User: The target is an AlpA family transcriptional regulator from Pseudomonadota: MKQAVAEELARRQERRNARPTGTAQYLGVSLATLWRWHAERPDFPRARKIGPRATVWDLNEIDAWLNAQEQ

The starting nanobody, numbered sequentially, is: EVQLLESGGGEVQPGGSLRLSCAASGFTVSENMMSWYRQAPGKQREWVSIILPNGDTDYAESVKGRFTISRDNAKNTLYLQMSSLRAEDTAVYYCARLEFIDIDGYIDTIYYWGQGTLVTVKP

Folding the sequences together gives this model.
Amino acid sequence: MKQAVAEELARRQERRNARPTGTAQYLGVSLATLWRWHAERPDFPRARKIGPRATVWDLNEIDAWLNAQEQ
Amino acid sequence: EVQLLESGGGEVQPGGSLRLSCAASGFTVSENMMSWYRQAPGKQREWVSIILPNGDTDYAESVKGRFTISRDNAKNTLYLQMSSLRAEDTAVYYCARLEFIDIDGYIDTIYYWGQGTLVTVKP
């Protein structure tokens, strides 16, 4: 029972991952700007490699970063 | 060995044009994220333009519409075409390769820099 709940939560967490193009669309920026922010902004969420050709951002971390931005 | 050699800098009148070149060796320009940066006297180095492997580009607002980044894959060379130059464009211009590396499952970036080429726009 606890293991089945943990597995379901992991699947839900997995659905919040987005590839570079999807992450750029989520943020409303170009792919070029996404990678520039990743390279230049120490506070910007780090992309994670989940396979040889699979790079993703955790959209929960993207949301946290957006909430931390001030005007 | 990765090398980036900028050329094409010089003196120019306001409103003039220059094309900067960055000859690359040790890697393939079209397979890498490539960028131009500049550093004016007494200022921090600032980003100017970027081109991705898929051909997507972006520009700093201060140069948008005046500068164009491009590449020639046969010559393995990156370019920056500069037009409508202004005094505030005076700087040392640097070509950069941004290499993505995997550190413990996370992507990080290593910068490789050229030595720079000086652009002077006369007052």

Advisor: All structures and binding effects here are computed predictions, not experimental measurements.

User: The first step puts arginine in place of Asp102, a binder CDR3 residue resting against the target's Lys49. I need predicted binding at least as good as the start's. Does this clear that bar?

Advisor: No, it falls far short, with no reliable bound structure predicted. A positive charge beside that lysine is probably repelled. The start remains the baseline.

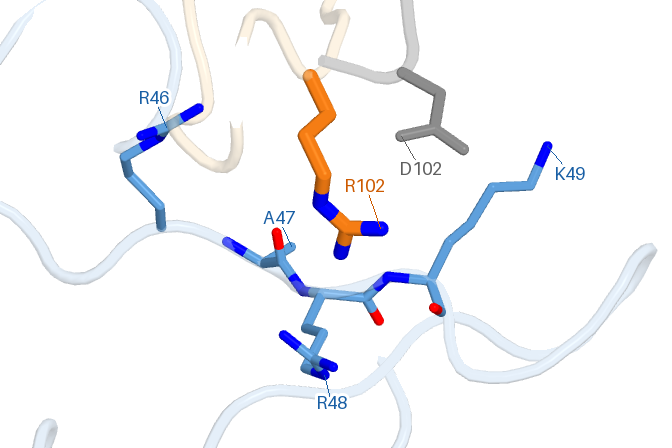
Arginine (orange) in place of Asp102 (gray), overlaid on the earlier pose, with target residues Arg46 to Lys49 (blue). Here and below, any dashes link polar atoms that lie close in one sampled model; some don't hold up in repeat predictions, and the text doesn't count them.

User: What's the verdict on arginine in place of CDR3's Tyr111, which only grazes the target's Ala39 and Glu40?

Advisor: Favourable: predicted binding improves, making this the baseline. Arg111 forms a salt bridge with Glu40 and a hydrogen bond to Ala39's backbone, which likely explains the gain. Elsewhere, binder Asp58 gains contact with target Ala32 and a salt bridge to target Arg36, while binder Thr109 leaves Ala39.

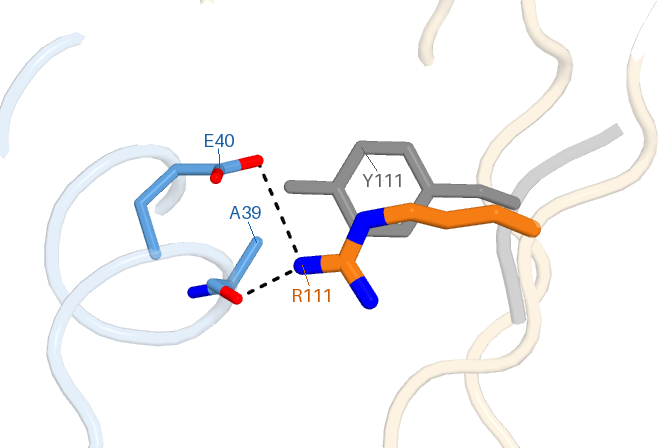
Arginine in place of Tyr111, with target Ala39 and Glu40.

User: Leu52 in CDR2 lies against the target's Leu31 and Ala32. Claim: with tryptophan in its place, predicted binding about equals the baseline's. True or false?

Advisor: False; the variant is predicted to bind far worse, and no convincing complex emerges. The double ring is probably too bulky to fit against this helix.

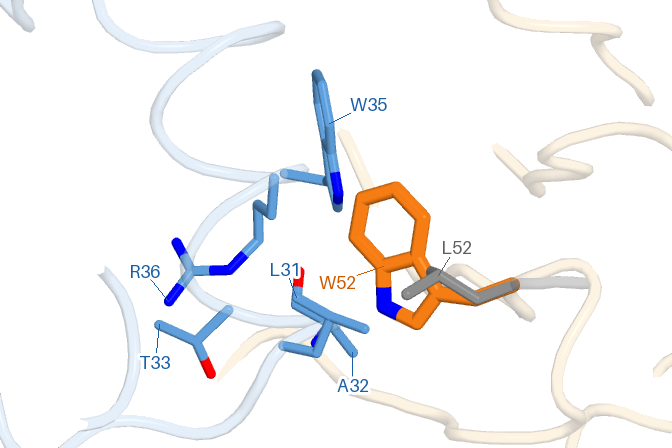
Tryptophan in place of Leu52, overlaid on the earlier pose, near target Leu31, Ala32 and Trp35.

User: Does tyrosine in place of that same Leu52 strengthen predicted binding?

Advisor: No, modelled binding gets much weaker, again without a dependable pose. This suggests the spot suits a compact aliphatic side chain better than a large aromatic one.

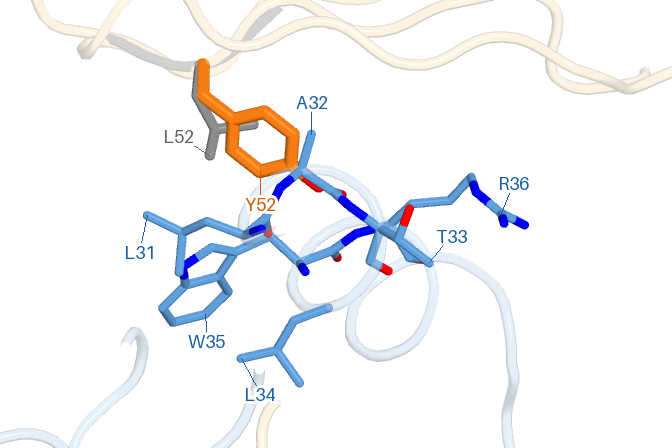
Tyrosine in place of Leu52, overlaid on the earlier pose, with target residues Leu31 to Arg36.

User: Next is asparagine in place of CDR3's Phe100, which contacts the target's Trp35 and His38. Is it predicted to at least match the baseline?

Advisor: Yes, it surpasses it in the predictions and is carried forward. Asn100 still touches Trp35, which binder Leu52 now reaches too. Binder Thr109 hydrogen-bonds to His38 and regains target Ala39. Removing the ring may let these neighbours settle closer.

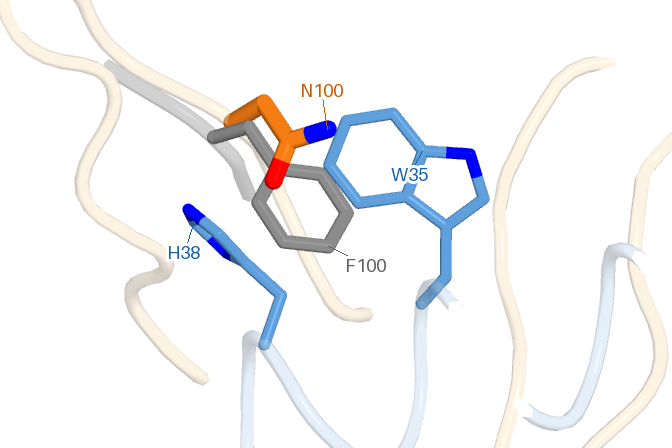
Asparagine in place of Phe100, with target Trp35 and His38.

User: What's the verdict on lysine in place of Arg111, which holds the target's Glu40 and Ala39 backbone?

Advisor: Neutral. Predicted binding is about unchanged, and the baseline keeps arginine. Lysine retains the salt bridge without the backbone hydrogen bond, so the charge seems to matter most.

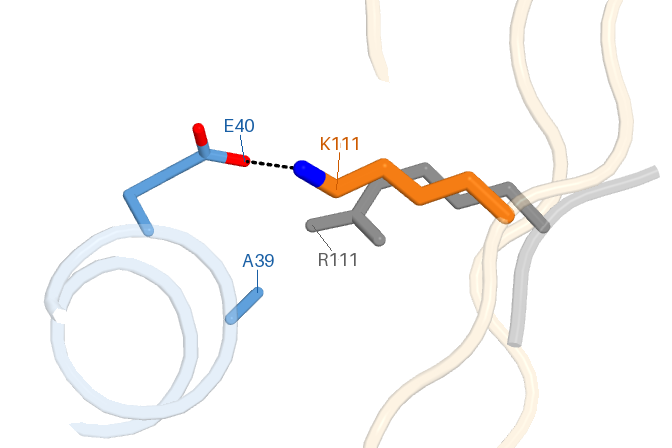
Lysine in place of Arg111, with target Ala39 and Glu40.

User: This step puts glutamate in place of Asp108, which has no steady target contact, and valine in place of Thr109, which touches target Ala39 and hydrogen-bonds to target His38. True or false: predicted binding stays about equal?

Advisor: False; the variant is predicted to bind better and becomes the baseline. Glu108 forms a salt bridge with target Arg46, while Val109 keeps the Ala39 contact but loses the hydrogen bond. Glutamate's longer reach may help, though neither mutation is tested alone.

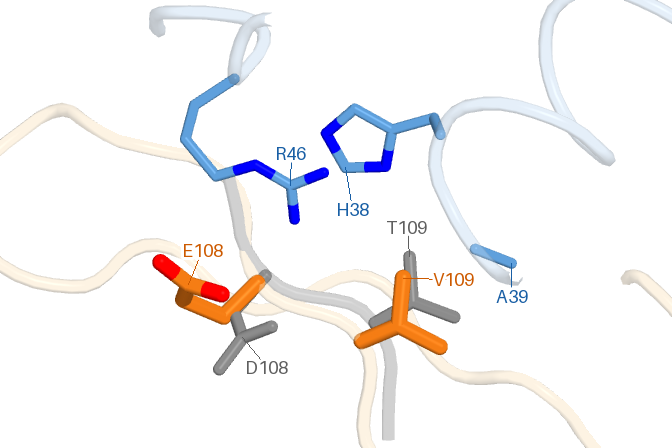
Glutamate in place of Asp108 and valine in place of Thr109, with target His38, Ala39 and Arg46.

User: Binder Asp58 engages the target's Ala32, Thr33 and Arg36, and binder Arg111 its Ala39 and Glu40. Does glycine in place of Asp58, with phenylalanine in place of Arg111, strengthen predicted binding?

Advisor: No, computed binding gets far weaker, with no trustworthy pose. Losing the charge that supports a salt bridge at each position is the likely cause, but their shares can't be separated.

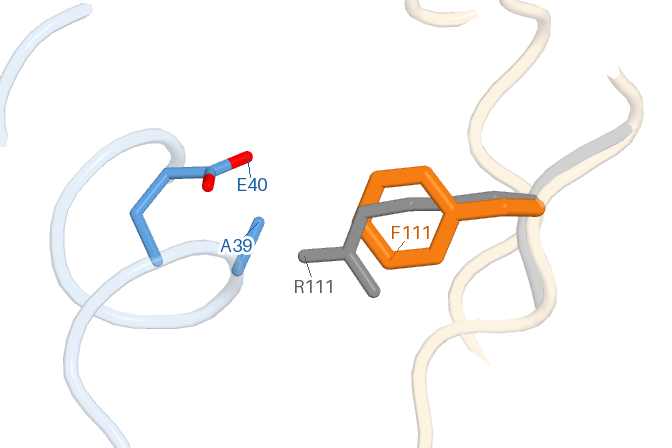
Phenylalanine in place of Arg111, overlaid on the earlier pose, with target Ala39 and Glu40.

User: CDR3's Leu98 only brushes the target's Ala39. With asparagine in its place, does predicted binding at least equal the baseline's?

Advisor: No, it falls far short, and the predicted complex is uncertain. So slight a contact doesn't explain this; the leucine may support the loop's shape.

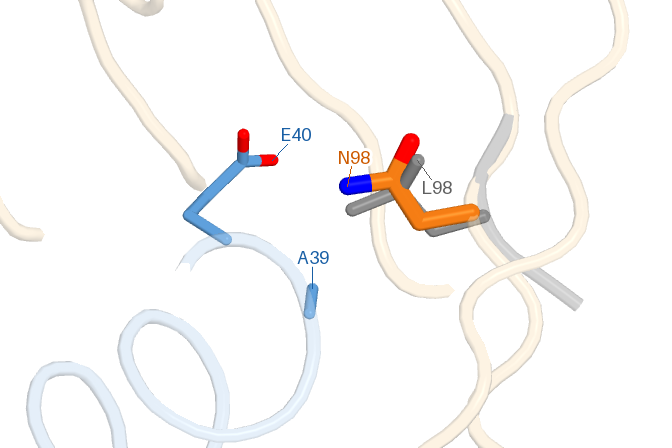
Asparagine in place of Leu98, overlaid on the earlier pose, with target Ala39 and Glu40.

User: In CDR2, Ile50 leans on target Arg36, and Asp56 skims target Leu31 and Ala32. What's the verdict on aspartate in place of Ile50 plus asparagine in place of Asp56?

Advisor: Unfavourable, with much weaker predicted binding and no settled pose. Even near an arginine, a charge may be a poor substitute for hydrophobic packing, though either mutation could be responsible.

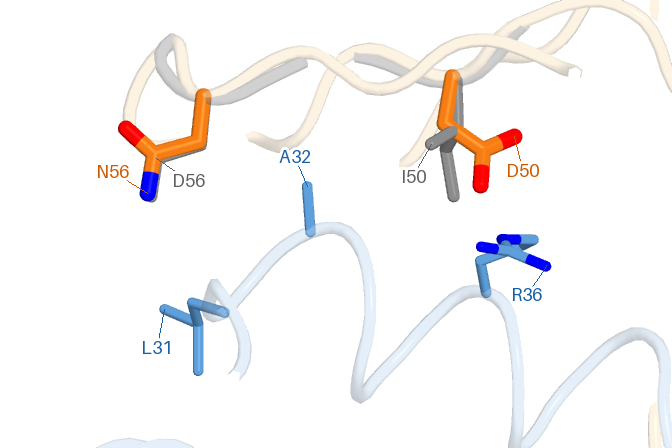
Aspartate in place of Ile50 and asparagine in place of Asp56, overlaid on the earlier pose, with target Leu31, Ala32 and Arg36.

User: Claim: threonine in place of Arg111, the partner of target Ala39 and Glu40, leaves predicted binding about equal. True or false?

Advisor: False; it is expected to bind far worse. Threonine makes no steady target contact, presumably because it is short and uncharged. Binder Asp58 also loses its packing against target Ala32 and Thr33 and its salt bridge to target Arg36.

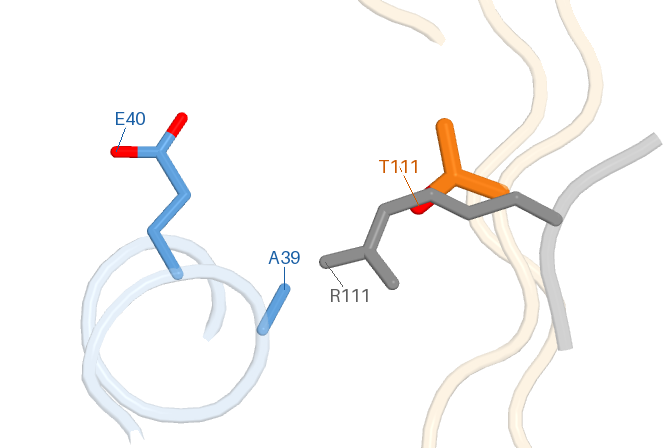
Threonine in place of Arg111, with target Ala39 and Glu40.

User: Binder Asp56 hardly reaches target Leu31 and Ala32, and binder Leu98 just grazes target Ala39. Does valine in place of each strengthen predicted binding?

Advisor: No, modelled binding gets much weaker, without a credible complex. The contacts don't explain it. Both variants lacking Leu98 fare badly, hinting at a structural role, but the mutation at 56 may contribute.

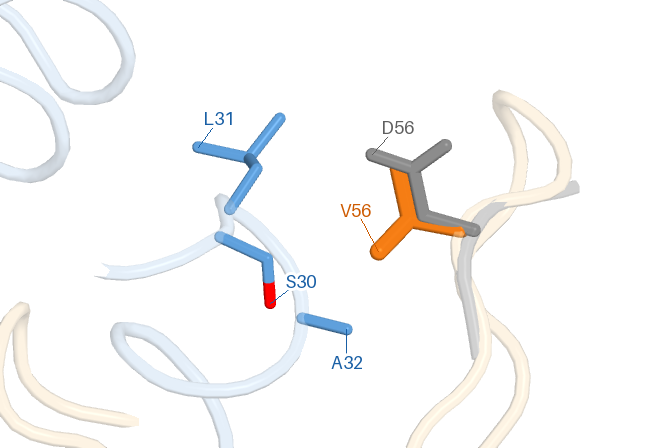
Valine in place of Asp56, overlaid on the earlier pose, with target Ser30, Leu31 and Ala32.

User: Now proline in place of Leu52, which nestles against the target's Leu31, Ala32 and Trp35. Does it meet the baseline's bar in the predictions?

Advisor: No, predicted binding falls far short. Proline touches only Ala32. It probably underfills the space and may distort CDR2's backbone.

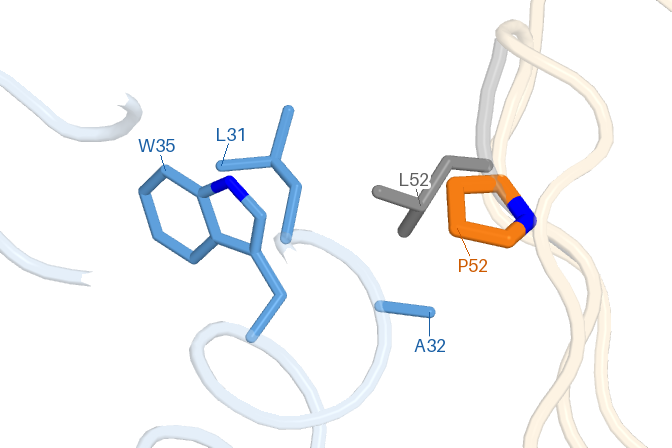
Proline in place of Leu52, with target Leu31, Ala32 and Trp35.

User: What's the verdict on glutamine in place of Arg111, which bonds with target Ala39 and Glu40?

Advisor: Unfavourable, with far weaker predicted binding. Glutamine scarcely reaches either residue. Binder Trp47 loses target Glu40, and binder Asp58 stops packing against target Ala32 and Thr33. New contacts from binder Ile50 to Ala32 and from Asp58 to target Ser30 don't compensate. Polarity apparently can't replace positive charge.

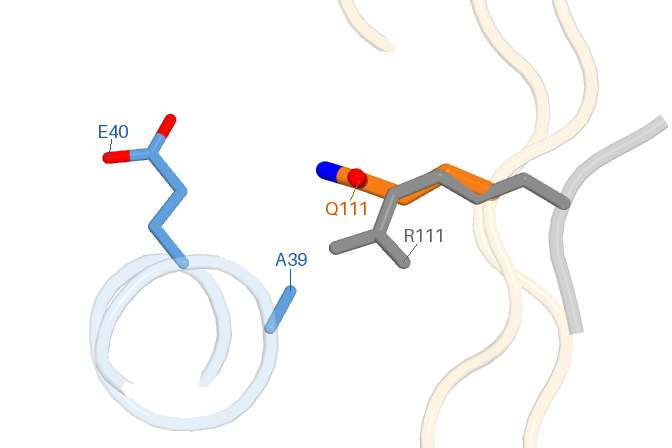
Glutamine in place of Arg111, with target Ala39 and Glu40.

User: Binder Asp58 touches target Ala32, hydrogen-bonds to its Thr33 and pairs with its Arg36. True or false: glutamate in place of Asp58 gives about equal predicted binding?

Advisor: False; it is predicted to bind worse. Glu58 keeps Ala32 and hydrogen-bonds to target Ser30, but loses Thr33 and Arg36, while binder Trp47 loses target Glu40. The longer chain seems to misplace the charge.

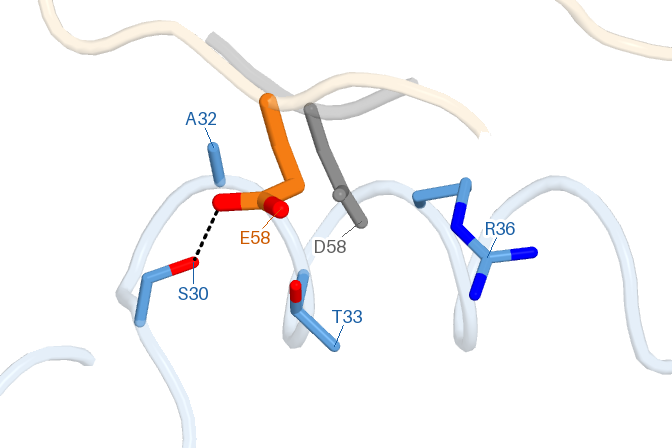
Glutamate in place of Asp58, with target Ser30, Ala32, Thr33 and Arg36.

User: CDR3's Tyr106 rests on the target's Arg46 and Arg48. Does phenylalanine in its place strengthen predicted binding?

Advisor: No, computed binding stays about the same, and tyrosine remains. Phenylalanine contacts both arginines too, suggesting the hydroxyl adds little.

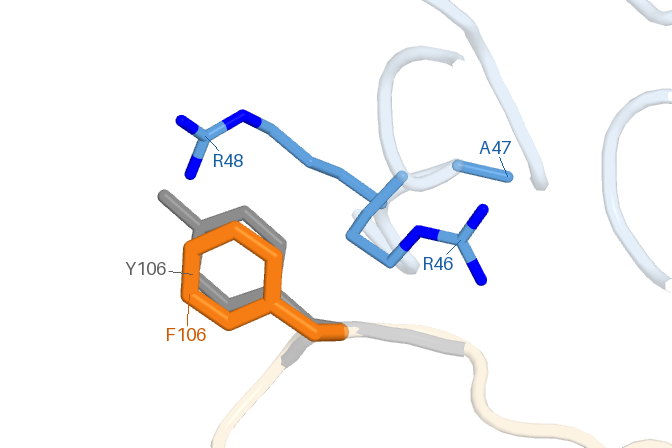
Phenylalanine in place of Tyr106, with target Arg46, Ala47 and Arg48.

User: Take tryptophan in place of Asp56, which skims target Leu31 and Ala32, and methionine in place of Asn100, now only brushing target Trp35. Is predicted binding at least as good as the baseline's?

Advisor: No, it falls far short, with no reliable pose predicted. Added bulk at either position could crowd the helix, but the pair leaves that unresolved.

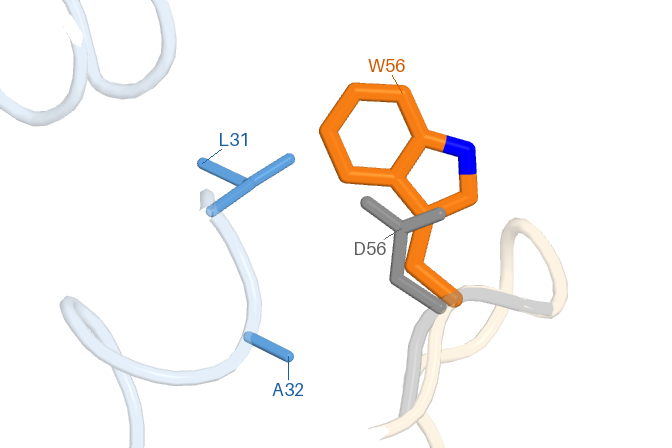
Tryptophan in place of Asp56, overlaid on the earlier pose, with target Leu31 and Ala32.

User: Which design ranks best overall?

Advisor: The one carrying Asn100, Glu108, Val109 and Arg111, predicted to bind far better than the start, with a confidently modelled interface: EVQLLESGGGEVQPGGSLRLSCAASGFTVSENMMSWYRQAPGKQREWVSIILPNGDTDYAESVKGRFTISRDNAKNTLYLQMSSLRAEDTAVYYCARLENIDIDGYIEVIRYWGQGTLVTVKP

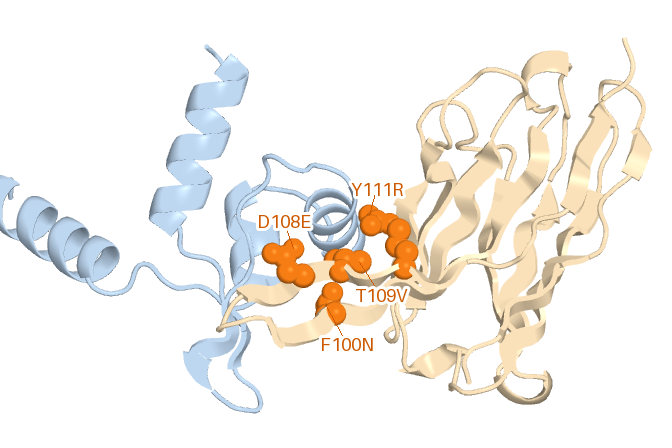
The final complex, with the target pale blue, the binder pale orange and side chains that differ from the start as orange spheres.

User: What does this target want from a binder?

Advisor: The predictions favour well-placed charges: arginine or lysine at binder position 111 for target Glu40, and aspartate at 58 for target Thr33 and Arg36. Glutamate at 108, reaching target Arg46, is favoured together with valine at 109.

The binder's Gly105 and Ile107 pair backbone to backbone with target Lys49 and Ala47, beside an aromatic ring at 106. Its Met33, Trp47, Ile50 and Leu52 supply hydrophobic packing along the target's helix, and its Tyr37 hydrogen-bonds to target Glu40.

In the binder, the predictions also favour keeping Leu98 and choosing asparagine over phenylalanine at 100. They disfavour large aromatics or proline at 52, a longer acid at 58, arginine at 102 and uncharged residues at 111.